Interviewer: A tryptophan sits on a target helix, in a site rich in aromatic rings and bordered by charges. The target is membrane steroid-binding protein 1 from Triticum urartu, possibly just one domain of it.

Target sequence: MGKLGELSEEELRQYDGSDRTKPLLMAIKGQIYDITRSRTYYGPGGPYAIFAGKDASRALAKMSFEPQDLTSDVSGLGPFELDALIDWEYKFVSRYNMVGTVKEDDSDERRRHKHIPMRPPRAVEAGHLCRSR

Starting minibinder: NLLIKILYKAMKLIFYLFSFFIRLRARVRRAGGGEGAEELEETLRKIIEILDELDDELEELAEEEEAEEEAQQ

The two are predicted to dock like this:
């Protein structure tokens, strides 16, 4: 499972589980997680299938299954929603490998986004006793 | 398959409960830092951990049911 680097939103949408030869991916705050182990949740026909291949930041913050909330734009959300998003992010870091980032702008000369591989959040404290499988 | 559909509904229920208690904990955290508030926040954290464990168990059960259904074909 190599790192995928940067994907556009269009490229990310290819990883929604419709092609069983590809992993399932999902983005939160622009960071891409490999959610393939939870295909029952996020695969086609699953209860969370709408999130696969999308950035779900706004949707998770709002508890929303609406298509318009499948975006990284969290503007206008209150502090309670933003705190909830932080807790969701910690859950994903503890469960899934971070494998890339979503491109934010196609005009940027800097081709490397060093943010994702260097400092994953230390979410294990939030649920370290719950991480047995 | 009816059992798998029931499991999917249970998974969505856990999602809503998880989100509800996360949001409640955030409200307690922002409302103030009295000693009673600290204790309530910790209780909510434990509830969230239990929901996280149930979420894992439901996922495993649903995976087993899907594998059994495929094997019957």
């Amino acid at each position: 499972m190599g790192k995928l680097g940067e994907l556009s939103e269009e490229e990310l949408r290819q990883y929604d589980g419709s092609d069983r030869t590809k992993p399932l991916l999902m983005a939160i705050k622009g960071q891409i997680y490999d959610i393939t182990r939870s295909r029952t949740y996020y695969g086609p026909g699953g209860p969370y299938a709408i999130f696969a291949g999308k950035d779900a930041s706004r949707a998770l913050a709002k508890m929303s299954f609406e298509p318009q909330d499948l975006t990284s734009d969290v503007s206008g959300l209150g502090p309670f929603e933003l705190d909830a998003l932080i807790d969701w992010e910690y859950k994903f870091v503890s469960r899934y490998n971070m494998v890339g980032t979503v491109k934010e702008d196609d005009s940027d000369e800097r081709r490397r986004h060093k943010h994702i591989p260097m400092r994953p959040p230390r979410a294990v404290e939030a649920g370290h006793l719950c991480r047995s499988r | 398959n009816l059992l798998i559909k029931i499991l999917y509904k249970a998974m969505k229920l856990i999602f809503y409960l998880f989100s509800f208690f996360i949001r409640l904990r955030a409200r307690v955290r922002r409302a103030g830092g009295g000693e009673g508030a600290e204790e309530l926040e910790e209780t909510l954290r434990k509830i969230i951990e239990i929901l996280d464990e149930l979420d894992d168990e439901l996922e495993e059960l649903a995976e087993e049911e899907e594998a059994e259904e495929e094997a019957q074909q």

How does the binder meet that tryptophan?

Designer: Its first helix lays Phe15 and Phe18 against it, at target position Trp88, while acidic residues on the second helix reach the target's Lys91 and Arg95. Every structure and outcome here is a computed prediction, with no laboratory measurement behind it. Each variant modifies the incumbent, the best design so far.

Interviewer: A colleague thinks the binder with S19N and I22F binds more poorly than the start. Is that so?

Designer: No, it is predicted to bind far more strongly and becomes the incumbent. Asn19 keeps the serine's contact with target Met63. Phe22 retains the isoleucine's packing on target Ala84 and Asp87 and also reaches Trp88. Aromatic packing is a plausible reason, though the two mutations share the credit.

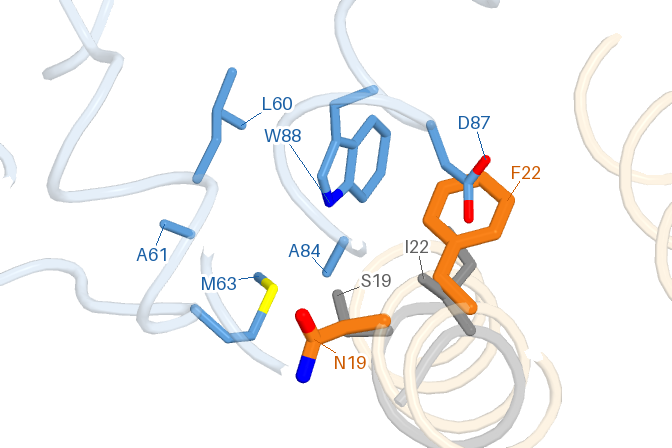
I22F and S19N near target Met63, Ala84, Asp87 and Trp88, with old side chains gray, new ones orange and target residues blue. In every panel, a dashed line is a polar contact in that particular model; some don't hold up in repeat predictions, and the text doesn't count them.

Interviewer: Can a variant with F15Q, R30N and E59D out-bind the incumbent?

Designer: No, it falls far short in the prediction, with no reliable placement. Phe15 normally fills a pocket of target Tyr48, Phe51, Leu60, Met63, Phe65 and Trp88, a greasy setting for a polar glutamine. The other mutations shorten side chains that form salt bridges, Arg30 to target Asp83 and Glu59 to target Arg95. Any of them could contribute.

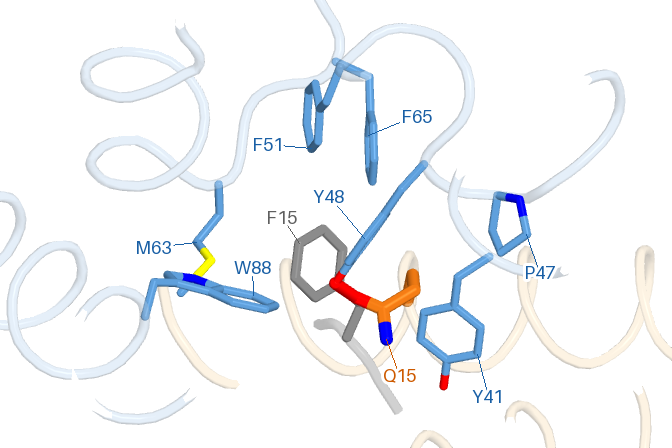
F15Q among target Tyr48, Phe51, Met63, Phe65 and Trp88.

Interviewer: Should R23Q with A26I go into affinity maturation?

Designer: No, the pair seems to undermine predicted binding badly. Binder position 23 trades its hydrogen bond to the backbone of target Ala61 for packing on Phe80. Ile26 keeps the alanine's contact with target Asp83 and also meets Phe80. The lost bond or the added bulk could be responsible.

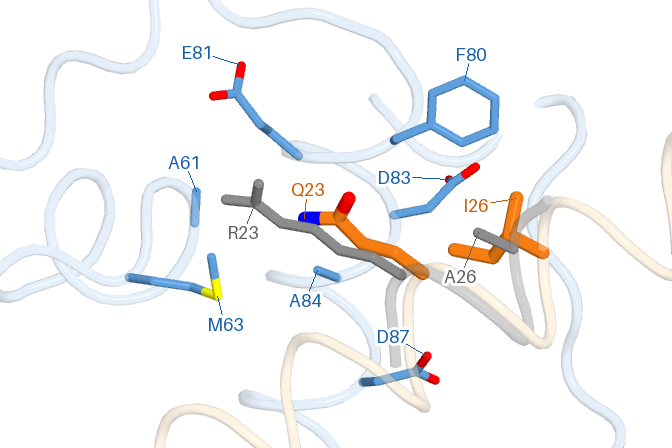
R23Q and A26I near target Ala61, Phe80 and Asp83.

Interviewer: Would my colleague be right to expect weaker binding from M11F with E59F?

Designer: Yes, much weaker, according to the model. Phe11 preserves the methionine's contacts with target Tyr41, Pro47 and Tyr48. Phe59 still lies against target Ser38 and Tyr41 but gives up the hydrogen bond to Ser38 and the salt bridge to Arg95. Binder Glu63 and Glu66 also leave target Thr40. This polar edge may suit a ring poorly, though Phe11 is not cleared.

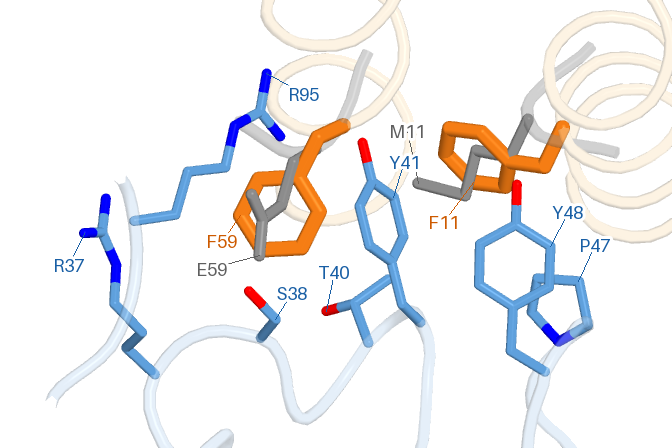
E59F and M11F beside target Ser38, Tyr41, Pro47 and Arg95.

Interviewer: Can A26V alone beat the incumbent?

Designer: No, its computed binding is far weaker. Valine adds target Phe80 to the alanine's Asp83 contact, and binder Arg23 gains Met63, but binder Ala62 and Glu66 lose target Thr40. Perhaps the extra bulk shifts the binder. Side chains branched at the beta carbon also suit helices less well than alanine.

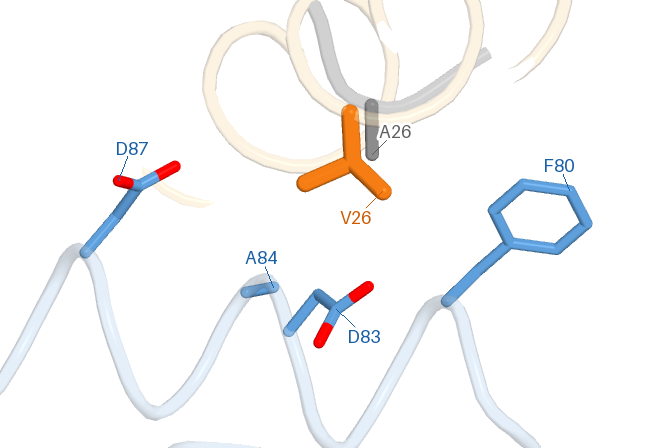
A26V facing target Phe80 and Asp83.

Interviewer: Does F15I belong in a maturation round?

Designer: No, it appears to cut predicted affinity sharply. Isoleucine still touches target Tyr48, Met63 and Trp88, but loses Phe51, Leu60 and Phe65. Being hydrophobic is apparently insufficient, and the pocket seems to need the ring's reach and flat shape.

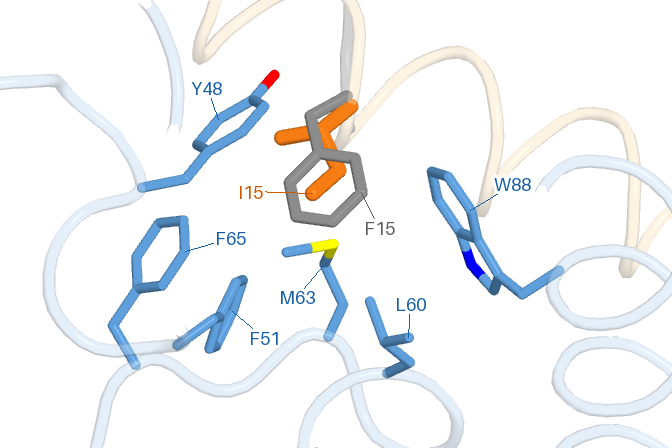
F15I among target Tyr48, Phe51, Leu60, Met63, Phe65 and Trp88, with the old binder laid onto the new pose.

Interviewer: My colleague expects F15L, F22L and L58I together to weaken binding. What is your view?

Designer: The prediction agrees, by a wide margin, and settles on no dependable pose. The variant removes both the pocket ring and the ring lying on target Ala84, Asp87 and Trp88. Binder Leu58 only grazes target Tyr41 in the incumbent, so I suspect the lost rings more.

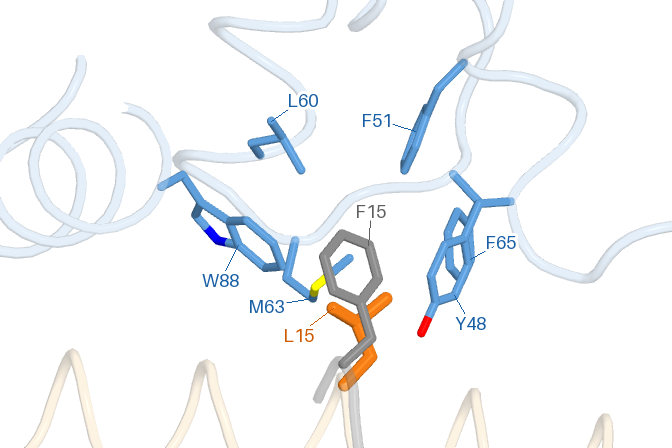
F15L with target Tyr48, Phe51, Leu60, Met63, Phe65 and Trp88.

Interviewer: Could K12V with Y16S outdo the incumbent?

Designer: No, it falls short in modelled affinity. Lys12 rests on target Tyr48 and Phe65, whereas valine reaches only Pro47. Tyr16 covers target Met63 and Phe65, whereas serine hardly brushes Met63. Both shorter side chains let go of Phe65, which may explain the decline.

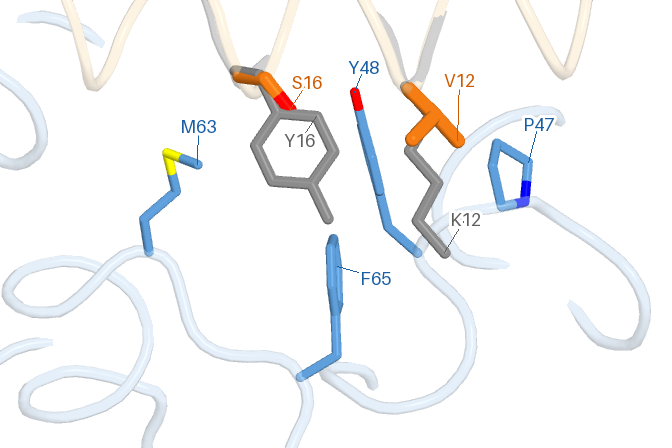
K12V and Y16S beside target Pro47, Tyr48, Met63 and Phe65.

Interviewer: Is R25V worth taking into maturation?

Designer: No, predicted binding suffers greatly, and the binder's position becomes uncertain. Arg25 forms a salt bridge with target Asp87, which a short, uncharged valine cannot make. Losing that pairing is a likely cause, although valine could also unsettle the helix.

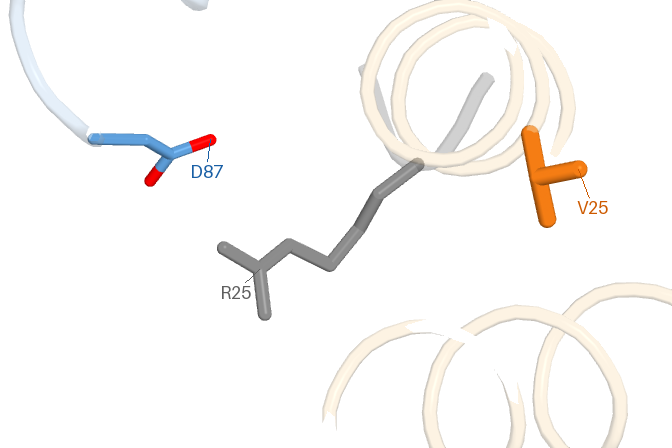
R25V near target Asp87, with the variant laid onto the earlier design's pose.

Interviewer: Does R25K bind more poorly, as my colleague suspects?

Designer: No, predicted binding is comparable, so the incumbent stays. Lysine keeps the bridge to target Asp87. Elsewhere, binder Arg23 pairs with target Glu81 and binder Glu66 hydrogen-bonds to Thr40, without evident benefit. Position 25 seems to need a long, positive side chain, and either will do.

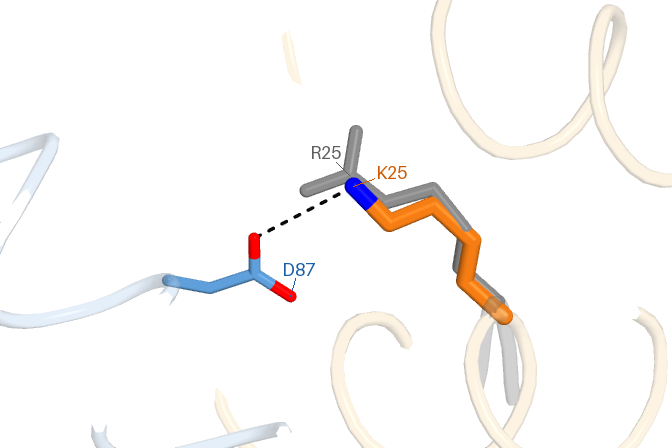
R25K opposite target Asp87.

Interviewer: Can K12R, Y16H and A26V together surpass the incumbent?

Designer: No, they are predicted to trail it badly. Arg12 keeps the lysine's contacts, but His16 loses target Phe65 and only skims Met63. Val26 again adds Phe80, while binder Phe22 loses target Ala84 and the second helix loses contacts with Thr40. A26V is very costly alone, so the other mutations are hard to judge.

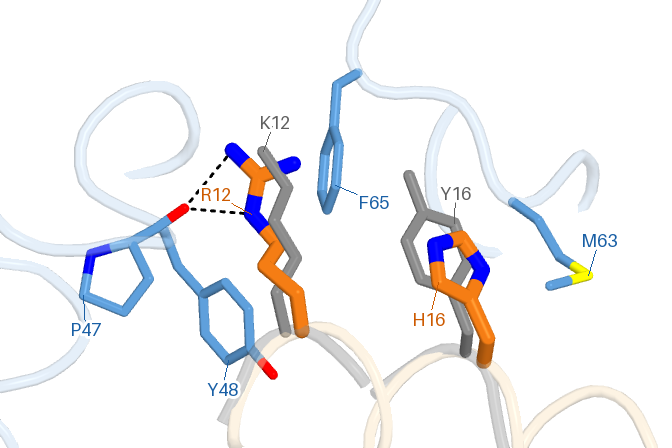
K12R and Y16H near target Tyr48, Met63 and Phe65.

Interviewer: Should K12I enter the maturation round?

Designer: Yes, it seems to boost predicted binding, and this variant is the new incumbent. Isoleucine holds the lysine's contacts with target Tyr48 and Phe65 and adds Pro47. At target Thr40, binder Glu66 gains a hydrogen bond as Glu63 slips away. The patch around position 12 is largely nonpolar, so it probably prefers an uncharged side chain big enough to span it, which the earlier valine does not do.

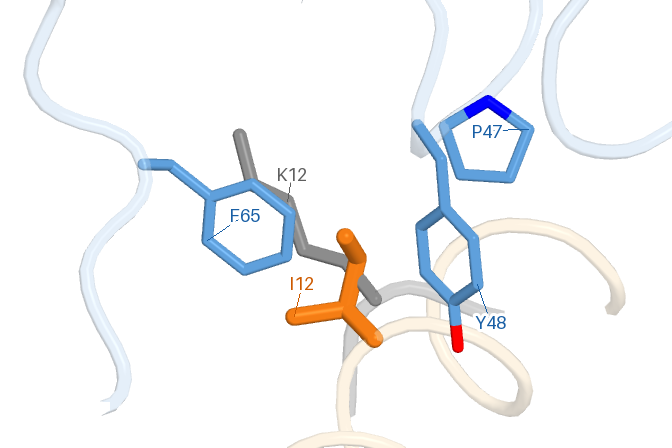
K12I against target Pro47, Tyr48 and Phe65.

Interviewer: My colleague bets on poorer binding with R23Q, R30T and D55E. Is that right?

Designer: No, the computed result is about level, and none is carried forward. Gln23 keeps the bond to target Ala61's backbone, exchanging Met63 for Phe80 and Glu81. Thr30 retains target Phe80 but loses Pro79 and the Asp83 salt bridge. Glu55 keeps both bridges to target Lys91 and Arg95, though only the backbone hydrogen bond to Tyr41 survives. Tolerance of R23Q here points toward A26I as the trouble in their earlier pairing.

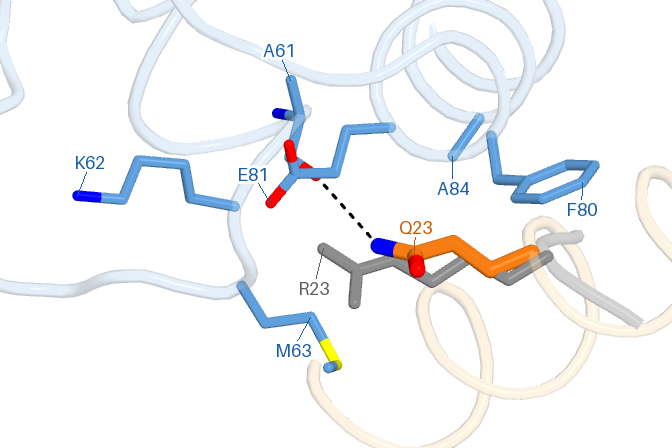
R23Q near target Ala61, Met63, Phe80 and Glu81.

Interviewer: Can F15M out-bind the incumbent?

Designer: No, the model places it lower. Methionine reaches target Tyr48, Phe51, Met63 and Trp88 but misses Leu60 and Phe65. Its flexible chain may follow the pocket better than isoleucine does, yet still fills it less fully than phenylalanine.

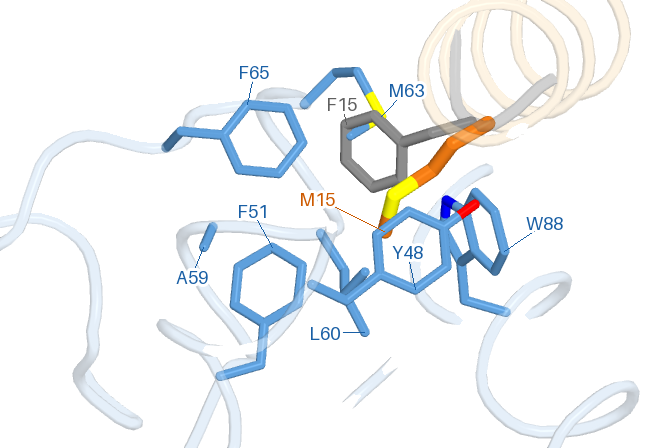
F15M among target Tyr48, Phe51, Leu60, Met63, Phe65 and Trp88.

Interviewer: Would you send Y8K, I50K and D55E into maturation?

Designer: They are optional, since predicted binding seems unaffected, and the incumbent stands. Binder position 8 swaps packing on target Gly46 and Pro47 for a hydrogen bond to Gly45's backbone. Position 50 has no lasting target contact either way. Glu55 again keeps its salt bridges, and binder Phe15 gains a backbone hydrogen bond with target Tyr48. The exchanges may simply balance.

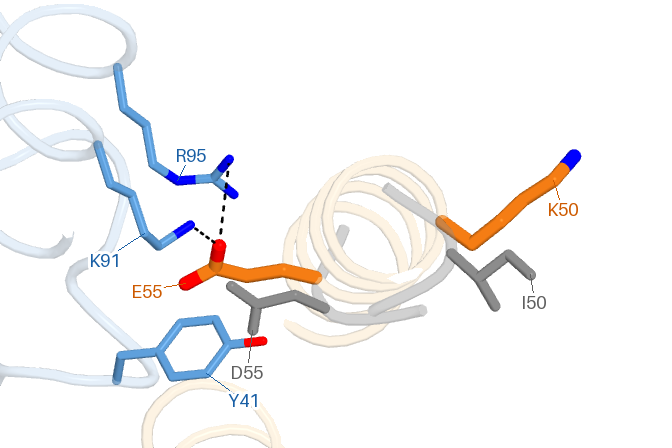
D55E and I50K, with target Tyr41, Lys91 and Arg95.

Interviewer: Is my colleague correct that I14N, D55E and E63K bind more poorly together?

Designer: No, this variant is predicted to bind more strongly and takes over as incumbent. Binder position 14 loses a faint touch on target Tyr48, Lys63 only grazes target Thr40, and Glu55 maintains the bridges to Lys91 and Arg95. Binder Glu59 gains Thr40 but loses its Ser38 hydrogen bond, while Ala26 and Arg30 shed packing on target Phe80 and Pro79, respectively. These contacts do not explain the gain, and no mutation can claim it alone.

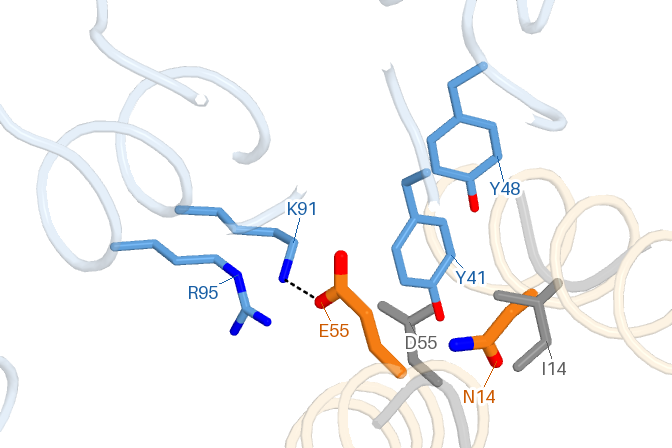
D55E and I14N near target Tyr41, Tyr48, Lys91 and Arg95.

Interviewer: Can I12M, N19T and F22M improve on the incumbent?

Designer: No, predicted affinity drops steeply, although the contacts change little. Met12 still meets target Pro47 and Phe65, and Met22 still meets Ala84, Asp87 and Trp88. Thr19 keeps the asparagine's Met63 contact and hydrogen bond to Trp88, but no longer packs against that ring. Binder Asp52 even gains a bridge to target Arg95. Flexible methionines may fit less snugly, but the cause is unresolved.

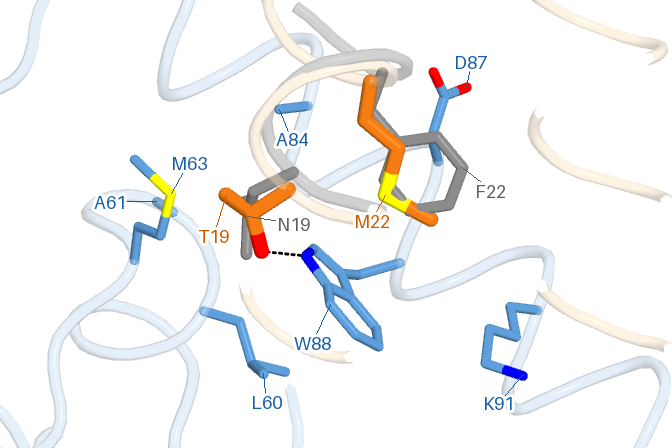
N19T and F22M beside target Met63, Ala84, Asp87 and Trp88.

Interviewer: Should F22W with A26T go forward to maturation?

Designer: No, they seem to damage predicted binding severely, leaving no trustworthy pose. Tryptophan may be too large for Phe22's place against target Ala84, Asp87 and Trp88. Threonine puts another branched side chain opposite target Asp83, where valine fares poorly. Either could be responsible.

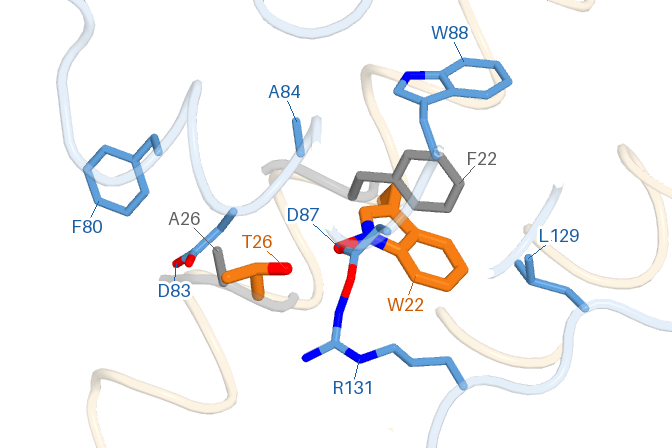
F22W and A26T near target Phe80, Asp83, Ala84, Asp87 and Trp88.

Interviewer: Which design is best overall?

Designer: The one carrying K12I, I14N, S19N, I22F, D55E and E63K. It is predicted to bind far better than the start, with a confidently modelled interface.

Final sequence: NLLIKILYKAMILNFYLFNFFFRLRARVRRAGGGEGAEELEETLRKIIEILDELEDELEELAKEEEAEEEAQQ

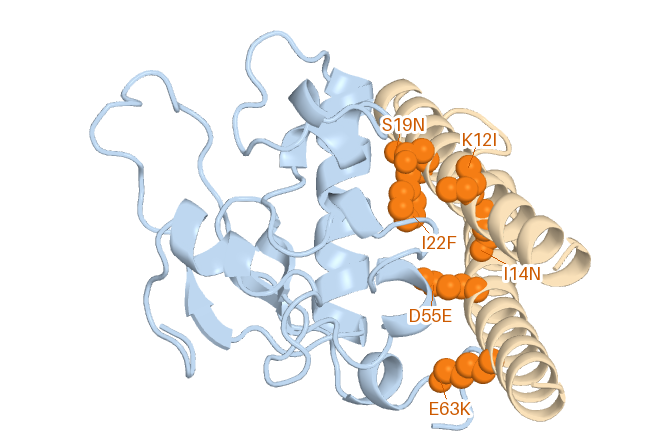
The final complex, with the target pale blue, the binder pale orange and side chains that differ from the start as orange spheres.

Interviewer: What does this target want from a binder?

Designer: The predictions favor a hydrophobic face on the first helix, centered on Phe15 in the pocket between target Tyr48, Phe65 and Trp88. Isoleucine suits binder position 12, over target Pro47 and Phe65. Phe22 and Asn19 against target Trp88, and Tyr16 over Met63 and Phe65, are also favored, though that evidence comes from combined mutations.

Around this core, the models favor arginine or lysine at binder position 25 for target Asp87, and a small alanine at 26. They retain acidic residues at binder positions 52, 55 and 56, facing target Lys91 and Arg95. Binder positions 8, 23 and 30 appear more forgiving.

The changes to avoid, by these predictions, are giving up the ring at 15, removing the charge at 25 and putting a branched side chain at 26, with caution also about replacing Phe22 or Glu59.